Mutations in a nanobody against D-aminoacyl-tRNA deacylase

The target was D-aminoacyl-tRNA deacylase from Phycisphaerae.

Target sequence: MICIVQRVLEAHVSVGHEVVGRIGSGLVVLAAVQRRDTEADITWTAGKLTTLRIFPSADGQKNFDRDVKEIGGGILLVSNFTVAAATAKGRRPSLDNAADPAAGRVMFDKLLAAVAATGIPTATGRFGADMAVHLVNDGPVTMIVESPIRATAQET

Starting nanobody, numbered sequentially along the chain: QVQLQESGGGLVQAGGSLRLSCAVSGSSFSLVLTDWYRQAPGKQRELVASLTSDGSTDYADSVKGRFTITRDNAKNTVYLQMNSLKPEDTAVYYCHALVRLFTPGGLHRAYWGQGTQVTVSS

Predicted complex (target, then binder):
Amino acid sequence: MICIVQRVLEAHVSVGHEVVGRIGSGLVVLAAVQRRDTEADITWTAGKLTTLRIFPSADGQKNFDRDVKEIGGGILLVSNFTVAAATAKGRRPSLDNAADPAAGRVMFDKLLAAVAATGIPTATGRFGADMAVHLVNDGPVTMIVESPIRATAQET
Amino acid sequence: QVQLQESGGGLVQAGGSLRLSCAVSGSSFSLVLTDWYRQAPGKQRELVASLTSDGSTDYADSVKGRFTITRDNAKNTVYLQMNSLKPEDTAVYYCHALVRLFTPGGLHRAYWGQGTQVTVSS
């Protein structure tokens, strides 16, 4: 599972003219379910997203000191399968590693459930819709979070 | 508040069938994902079946072709039809639901049921 994680001052997703998910300070996560992803990848990814220390200390002396829960922030989790694209060969992206839409939907919703179970304010877009993602990146701070192939299962 | 109530567990002979039910009660939410998990003694809780709001399903390899997850939207009830039961299906079965709350931000919450025992005798 591959995620693009952005630290934000605020974010929301709209479909047409409707805001379908919104947060204040926290993380925007553009998540791609890969064909090989299992429940272990969900558990690992949810654990990483919710504990990653990418927020500054309260006194501002450390740049990467606190996780999203410690700052009282939210997570806006957005399905974005093109994050799994391979771009190294030719001029056309390859999506061979991306999960099929039905399997990807189930796995994405499981990730969403795992994140929501932590009690962090959690919102999402609309799976498979044409979405406008609005965000103010705070920093900027952007990180790639990719689950390891042989990850050990973790509690959520 | 949202609450999950499982029923339909019990003792059954190998090769038999059971239908588990999970009634989801409460107000001001929509169901996003409903799952069945199971936990055998001394083992980790494992996912058995999943059903999304658009009807997509997923099953553990050990239950494919034998178990079927369905939902009755009018009753907010999720079912697990378990056929051709084996002794290794013996476990506590848990209902799990992800809901979207009717809030301006569209917040999501996850809920667990209390579990229902399924015992398959050889």

All complexes described here were modeled, and every binding outcome is a prediction from those models rather than a measurement.

Step 1. The mutation Ala110 to Asn replaced a CDR3 residue of the binder that packed against Ala117 in a target helix. Carrying it, the binder was predicted to bind better than the starting design, and it became the incumbent. Asn110 hydrogen-bonded to the backbone of target Ala113, while binder His108 gained a hydrogen bond to the backbone of target Thr122 and packing against Ala123. A short amide probably suited this alanine-rich surface, where small side chains leave the backbone accessible.

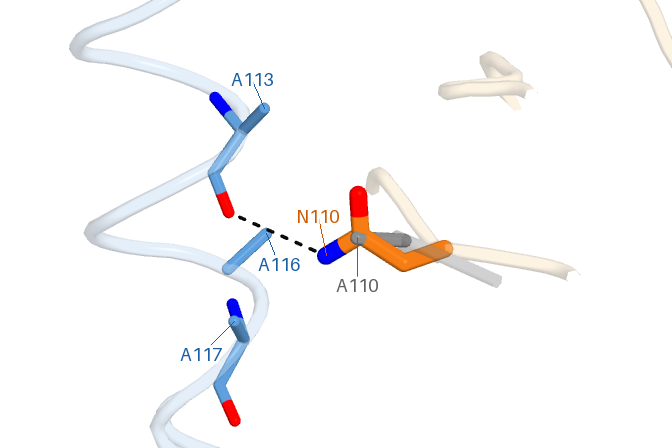
Ala110 to Asn beside target Ala113, Ala116 and Ala117, with the old side chain gray, the new one orange and target residues blue. Each close-up shows one of several predicted models, with close polar atoms joined by dashes; the text counts only contacts that most of the models share.

Step 2. Gly105 to Asn altered a CDR3 residue whose backbone hydrogen-bonded to that of Arg22 in a target strand. The predicted effect on binding was negligible, and the incumbent stayed. Asn105 made the same bond and added nothing, as might be expected of a contact that does not use the side chain.

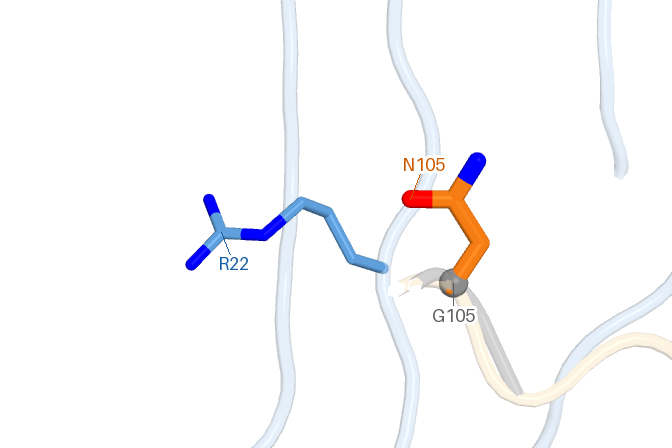
Gly105 to Asn beside target Arg22.

Step 3. Gly106 to Lys changed the next CDR3 residue, which lightly brushed target Val20, Thr122 and Ala123. For predicted binding, the mutation was very harmful and was discarded. No reliable binding arrangement emerged. The glycine lay between two target strands, so a long, charged side chain may have found no room, or the loop may have needed glycine's flexibility.

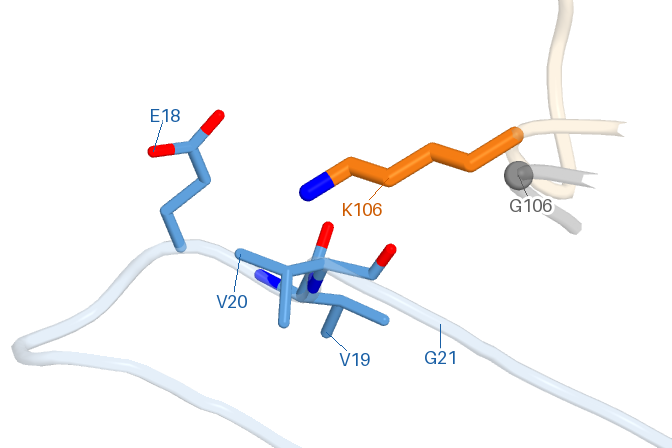
Gly106 to Lys, laid onto the earlier pose, near target Glu18, Val19, Val20 and Gly21.

Step 4. His108 to Pro removed a well-connected CDR3 residue, which packed on target Leu112, Ala123 and Thr124 and bonded to the Thr122 backbone through both its main chain and its side chain. With proline, the binder was expected to bind far worse than the incumbent, which was retained. The complex could not be modeled with confidence. Proline lacks both a backbone NH and the imidazole ring, so it probably disrupted the strand pairing and the packing together.

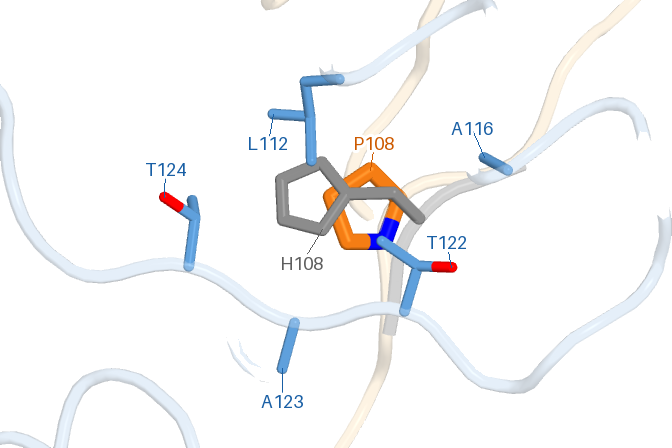
His108 to Pro, laid onto the earlier pose, near target Leu112, Ala116, Thr122, Ala123 and Thr124.

Step 5. Leu33 to Trp enlarged a CDR1 side chain that rested on Asp109 and Lys110 of the target helix. The computed effect was strongly unfavorable, and the leucine was kept. The variant found no dependable placement on the target. Leucine can lie against the hydrocarbon portions of charged residues, and an indole was probably too bulky for that close fit.

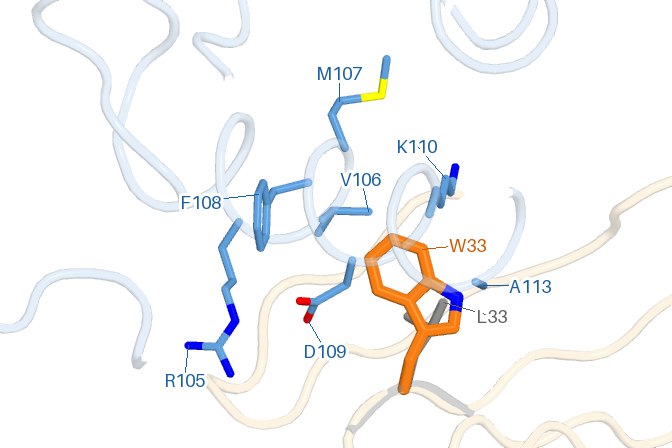
Leu33 to Trp, laid onto the earlier pose, near target Arg105 through Lys110 and Ala113.

Step 6. Four mutations came together: Asp54 to Asn and Ser56 to Asp in CDR2, and Gly105 to Glu and Leu107 to Trp in CDR3. Asp54 had packed and formed a salt bridge with target Arg105, and Ser56 had packed on target Ala102. Gly105 had paired with the target's Arg22 backbone, and Leu107 had rested on its loop residue Pro121. For predicted binding, the set was beneficial, and all four entered the incumbent. Asn54 gave up the salt bridge and only grazed Arg105, while the other three kept their predecessors' partners. Tryptophan offers proline a broad ring face, and the new acids lay near target arginines, but no single mutation could be credited.

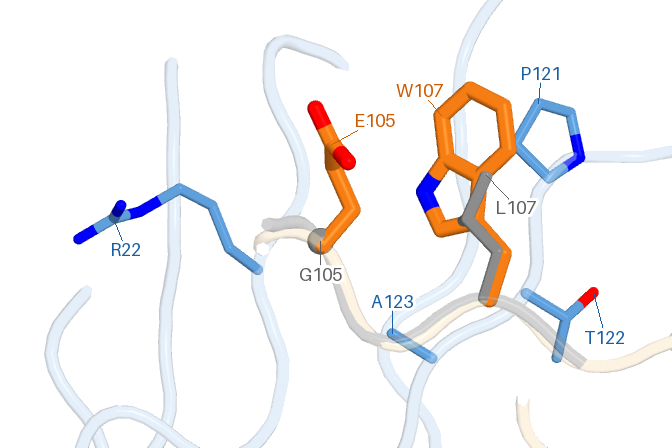
Gly105 to Glu and Leu107 to Trp beside target Arg22, Pro121, Thr122 and Ala123.

Step 7. Leu33 to Ala shortened the CDR1 side chain lying on target Asp109 and Lys110. Carrying alanine, the binder was severely impaired in predicted binding, and the incumbent stood. No convincing complex formed in the model. A methyl group probably left the space against the helix unfilled, which, taken with step 5, suggested a narrow tolerance for size.

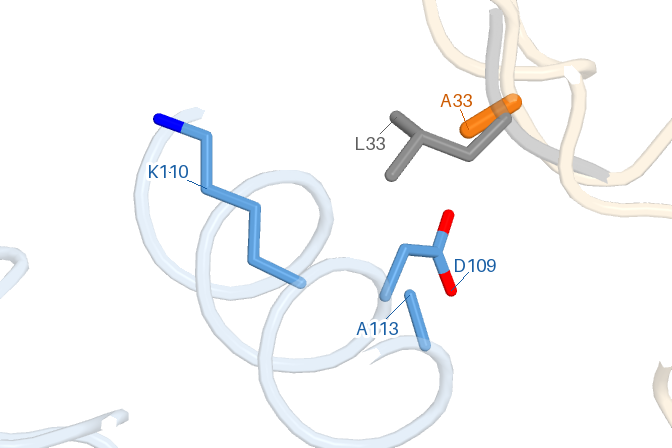
Leu33 to Ala, laid onto the earlier pose, near target Asp109, Lys110 and Ala113.

Step 8. This step combined Ser53 to Tyr, Asn54 to Asp and Asp58 to Tyr in CDR2 with Glu105 to Tyr in CDR3. Ser53 had hydrogen-bonded to target Arg105, which Asn54 grazed. Asp58 had formed a salt bridge with target Lys110, despite the like charge of nearby target Glu39, and Glu105 had paired with the target's Arg22 backbone. The predicted effect was highly unfavorable, and none was adopted. The binder's position became uncertain. Loss of the salt bridge or crowding by three tyrosines might have been responsible, but their effects could not be separated.

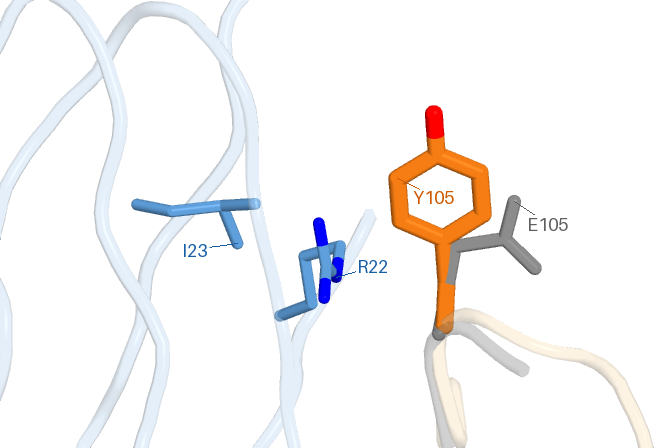
Glu105 to Tyr near target Arg22 and Ile23.

Step 9. Thr57 to Tyr changed a CDR2 residue in marginal contact with target Val106. For modeled binding, the mutation was beneficial, and it was carried forward. Tyr57 touched Val106 just as lightly, although binder Asn54 now packed on target Arg105. The ring may have helped indirectly by settling CDR2, since its own contacts did not explain the gain.

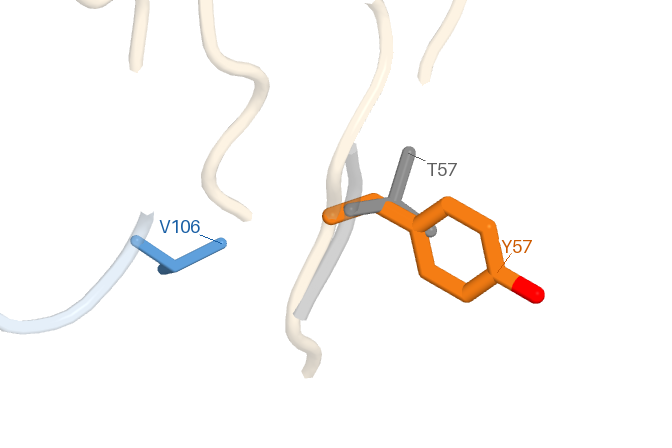
Thr57 to Tyr beside target Val106.

Step 10. Leu33 to Phe, Ser53 to Gly, Asp58 to Glu and Trp107 to Leu were made together. On the target, Leu33 had packed against Asp109 and Lys110, Ser53 had skimmed Arg105, Asp58 had paired with Lys110, and Trp107 had packed on Pro121. With these mutations, the binder was predicted to bind much more weakly than the incumbent, which remained. It docked differently, with Phe33 on target His12 and Arg22, Glu58 grazing target Val19, and no steady contact from Gly53 or Leu107. A poor fit at position 33 would agree with earlier steps, though any of the four could have contributed.

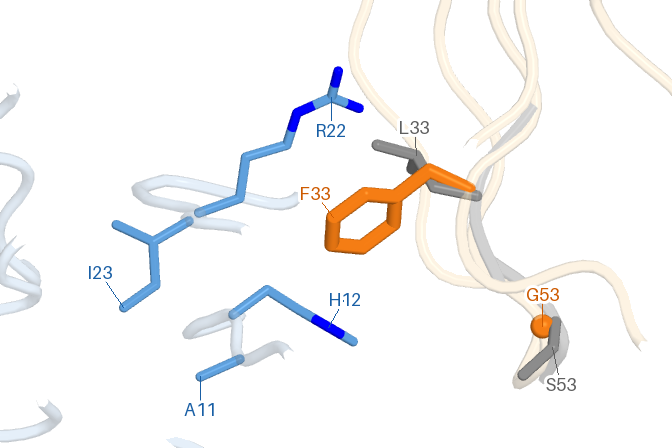
Leu33 to Phe and Ser53 to Gly, with the old binder laid onto the new pose, near target Ala11, His12, Arg22 and Ile23.

Step 11. Ser50 to Gln lengthened a CDR2 residue that just reached target Val106 and Lys110. The computed effect on binding was sharply unfavorable, so the serine stayed. Modeling gave no trustworthy complex. The serine's faint contacts probably concealed a confined space that glutamine could not fit.

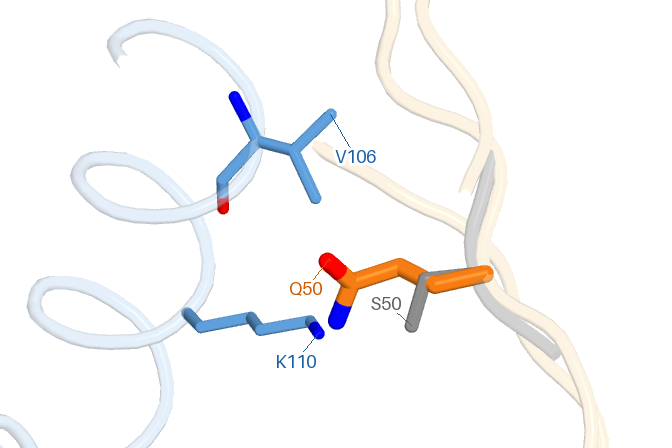
Ser50 to Gln, laid onto the earlier pose, near target Val106 and Lys110.

Step 12. Val32 to Thr exchanged a methyl for a hydroxyl in a CDR1 residue lying lightly against target Asp109 and Leu112. For predicted binding, this was beneficial, and the variant became the incumbent. Thr32 kept the same faint contacts, but binder Trp107 spread onto target Ile23, Thr122 and Ala123, while binder His108 lost its side-chain bond to Thr122 and its packing on Ala123. Threonine may have suited the neighboring aspartate better, though the local contacts did not explain the shift in CDR3.

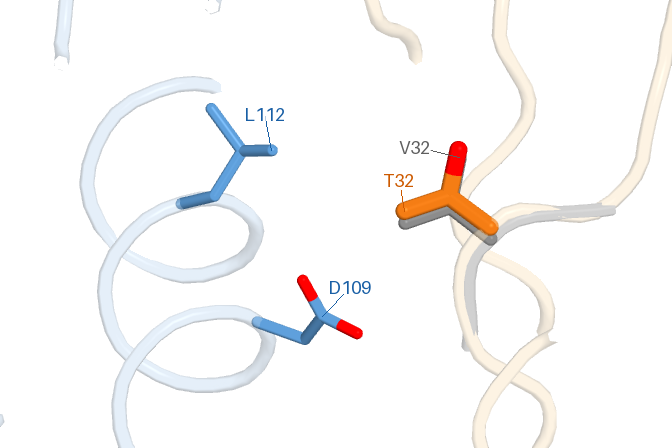
Val32 to Thr beside target Asp109 and Leu112.

Step 13. Tyr57 to Phe removed the hydroxyl from the CDR2 ring that brushed target Val106. Carrying phenylalanine, the binder was essentially unchanged in predicted binding, and tyrosine was retained. The light contact persisted, suggesting that the hydroxyl mattered little.

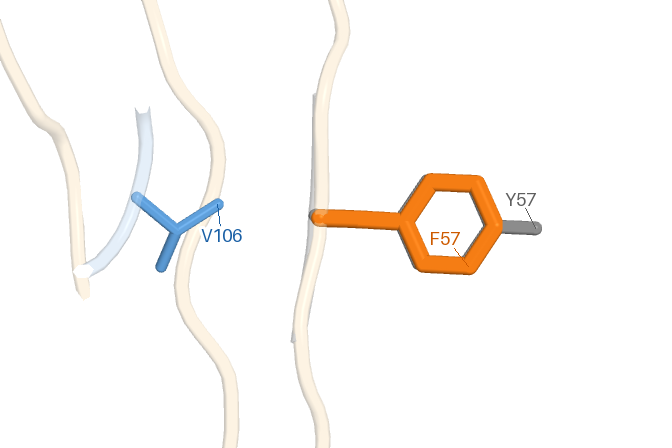
Tyr57 to Phe beside target Val106.

Step 14. Tyr57 to Trp enlarged the same ring at the edge of target Val106. There was no appreciable predicted effect, and the incumbent stayed. Trp57 still only brushed the valine, while binder Asp56 gained packing on target Arg105. The position appeared open enough to accept all three aromatics equally.

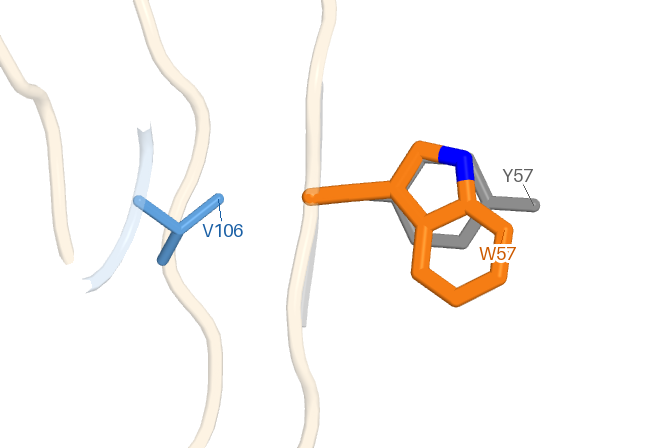
Tyr57 to Trp beside target Val106.

Step 15. Asp56 to Pro replaced a CDR2 residue that packed on target Ala102. For predicted binding, the mutation was harmful and was not kept. Pro56 packed on both Ala102 and Arg105 of the target, but the extra contact evidently did not compensate for losing a polar, acidic group near the arginine, or perhaps for stiffening the loop.

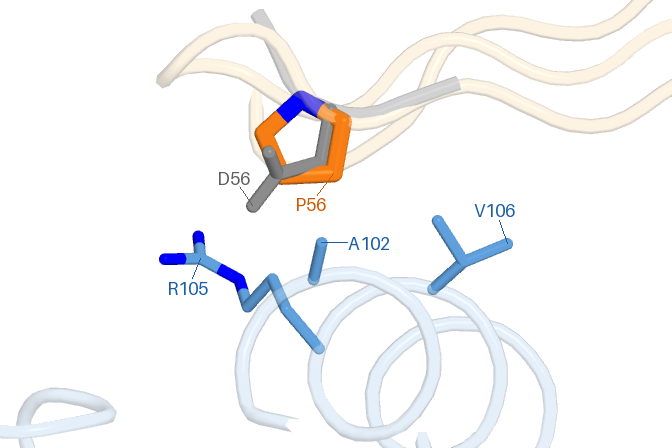
Asp56 to Pro beside target Ala102, Arg105 and Val106.

Step 16. Asp56 to Ile put a branched hydrocarbon in place of the same aspartate on target Ala102. Relative to the incumbent, the binder was greatly impaired in predicted binding, and the aspartate stayed. Ile56 also packed on target Ala102 and Arg105, but binder Trp107 lost its contacts with target Ile23, Thr122 and Ala123. Both nonpolar replacements thus added contact and fared worse, suggesting that polarity or charge mattered more here than packing.

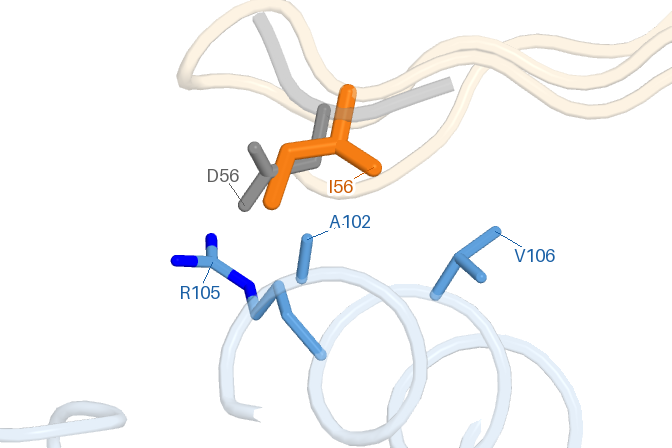
Asp56 to Ile beside target Ala102, Arg105 and Val106.

The best design was the incumbent from step 12. It carried Val32 to Thr, Asp54 to Asn, Ser56 to Asp, Thr57 to Tyr, Gly105 to Glu, Leu107 to Trp and Ala110 to Asn. Its interface was modeled with confidence, and it was predicted to bind far better than the starting nanobody.

Final sequence: QVQLQESGGGLVQAGGSLRLSCAVSGSSFSLTLTDWYRQAPGKQRELVASLTSNGDYDYADSVKGRFTITRDNAKNTVYLQMNSLKPEDTAVYYCHALVRLFTPEGWHRNYWGQGTQVTVSS

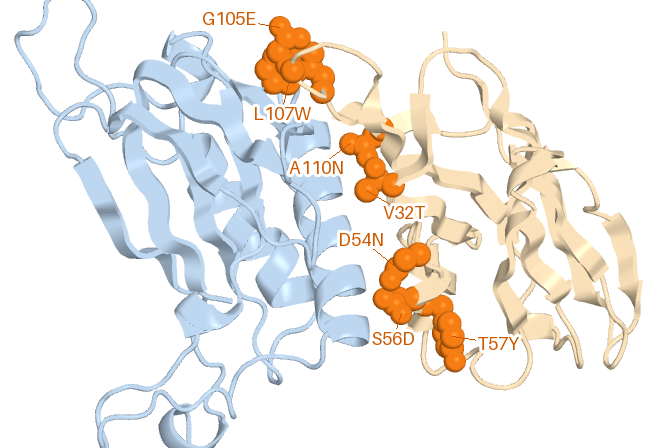
The whole final complex, with the target pale blue, the binder pale orange and the side chains that differ from the start as orange spheres.

The predictions favored a binder that gripped the target helix from Ala102 to Ala117 and the strands beside it. On the helix, they favored leucine at binder position 33 against Asp109 and Lys110, a small residue at 50, threonine at 32 and asparagine at 110 to reach the Ala113 backbone. Aspartate at 56 was preferred over nonpolar residues, and any of three aromatics served at 57. Binder Leu47, Thr52 and Leu98 also packed on the helix, and Asp58 paired with target Lys110, although none was varied alone.

Along the strands, the favored design bonded to the target backbone at Val20, Arg22 and Thr122 through binder Arg100, Glu105 and His108, respectively. It kept glycine at 106 and laid Trp107 across target Ile23 and Pro121 to Ala123. The predictions argued against a much larger or smaller residue at 33, long side chains at 50 or 106, proline at 108, and proline or isoleucine at 56.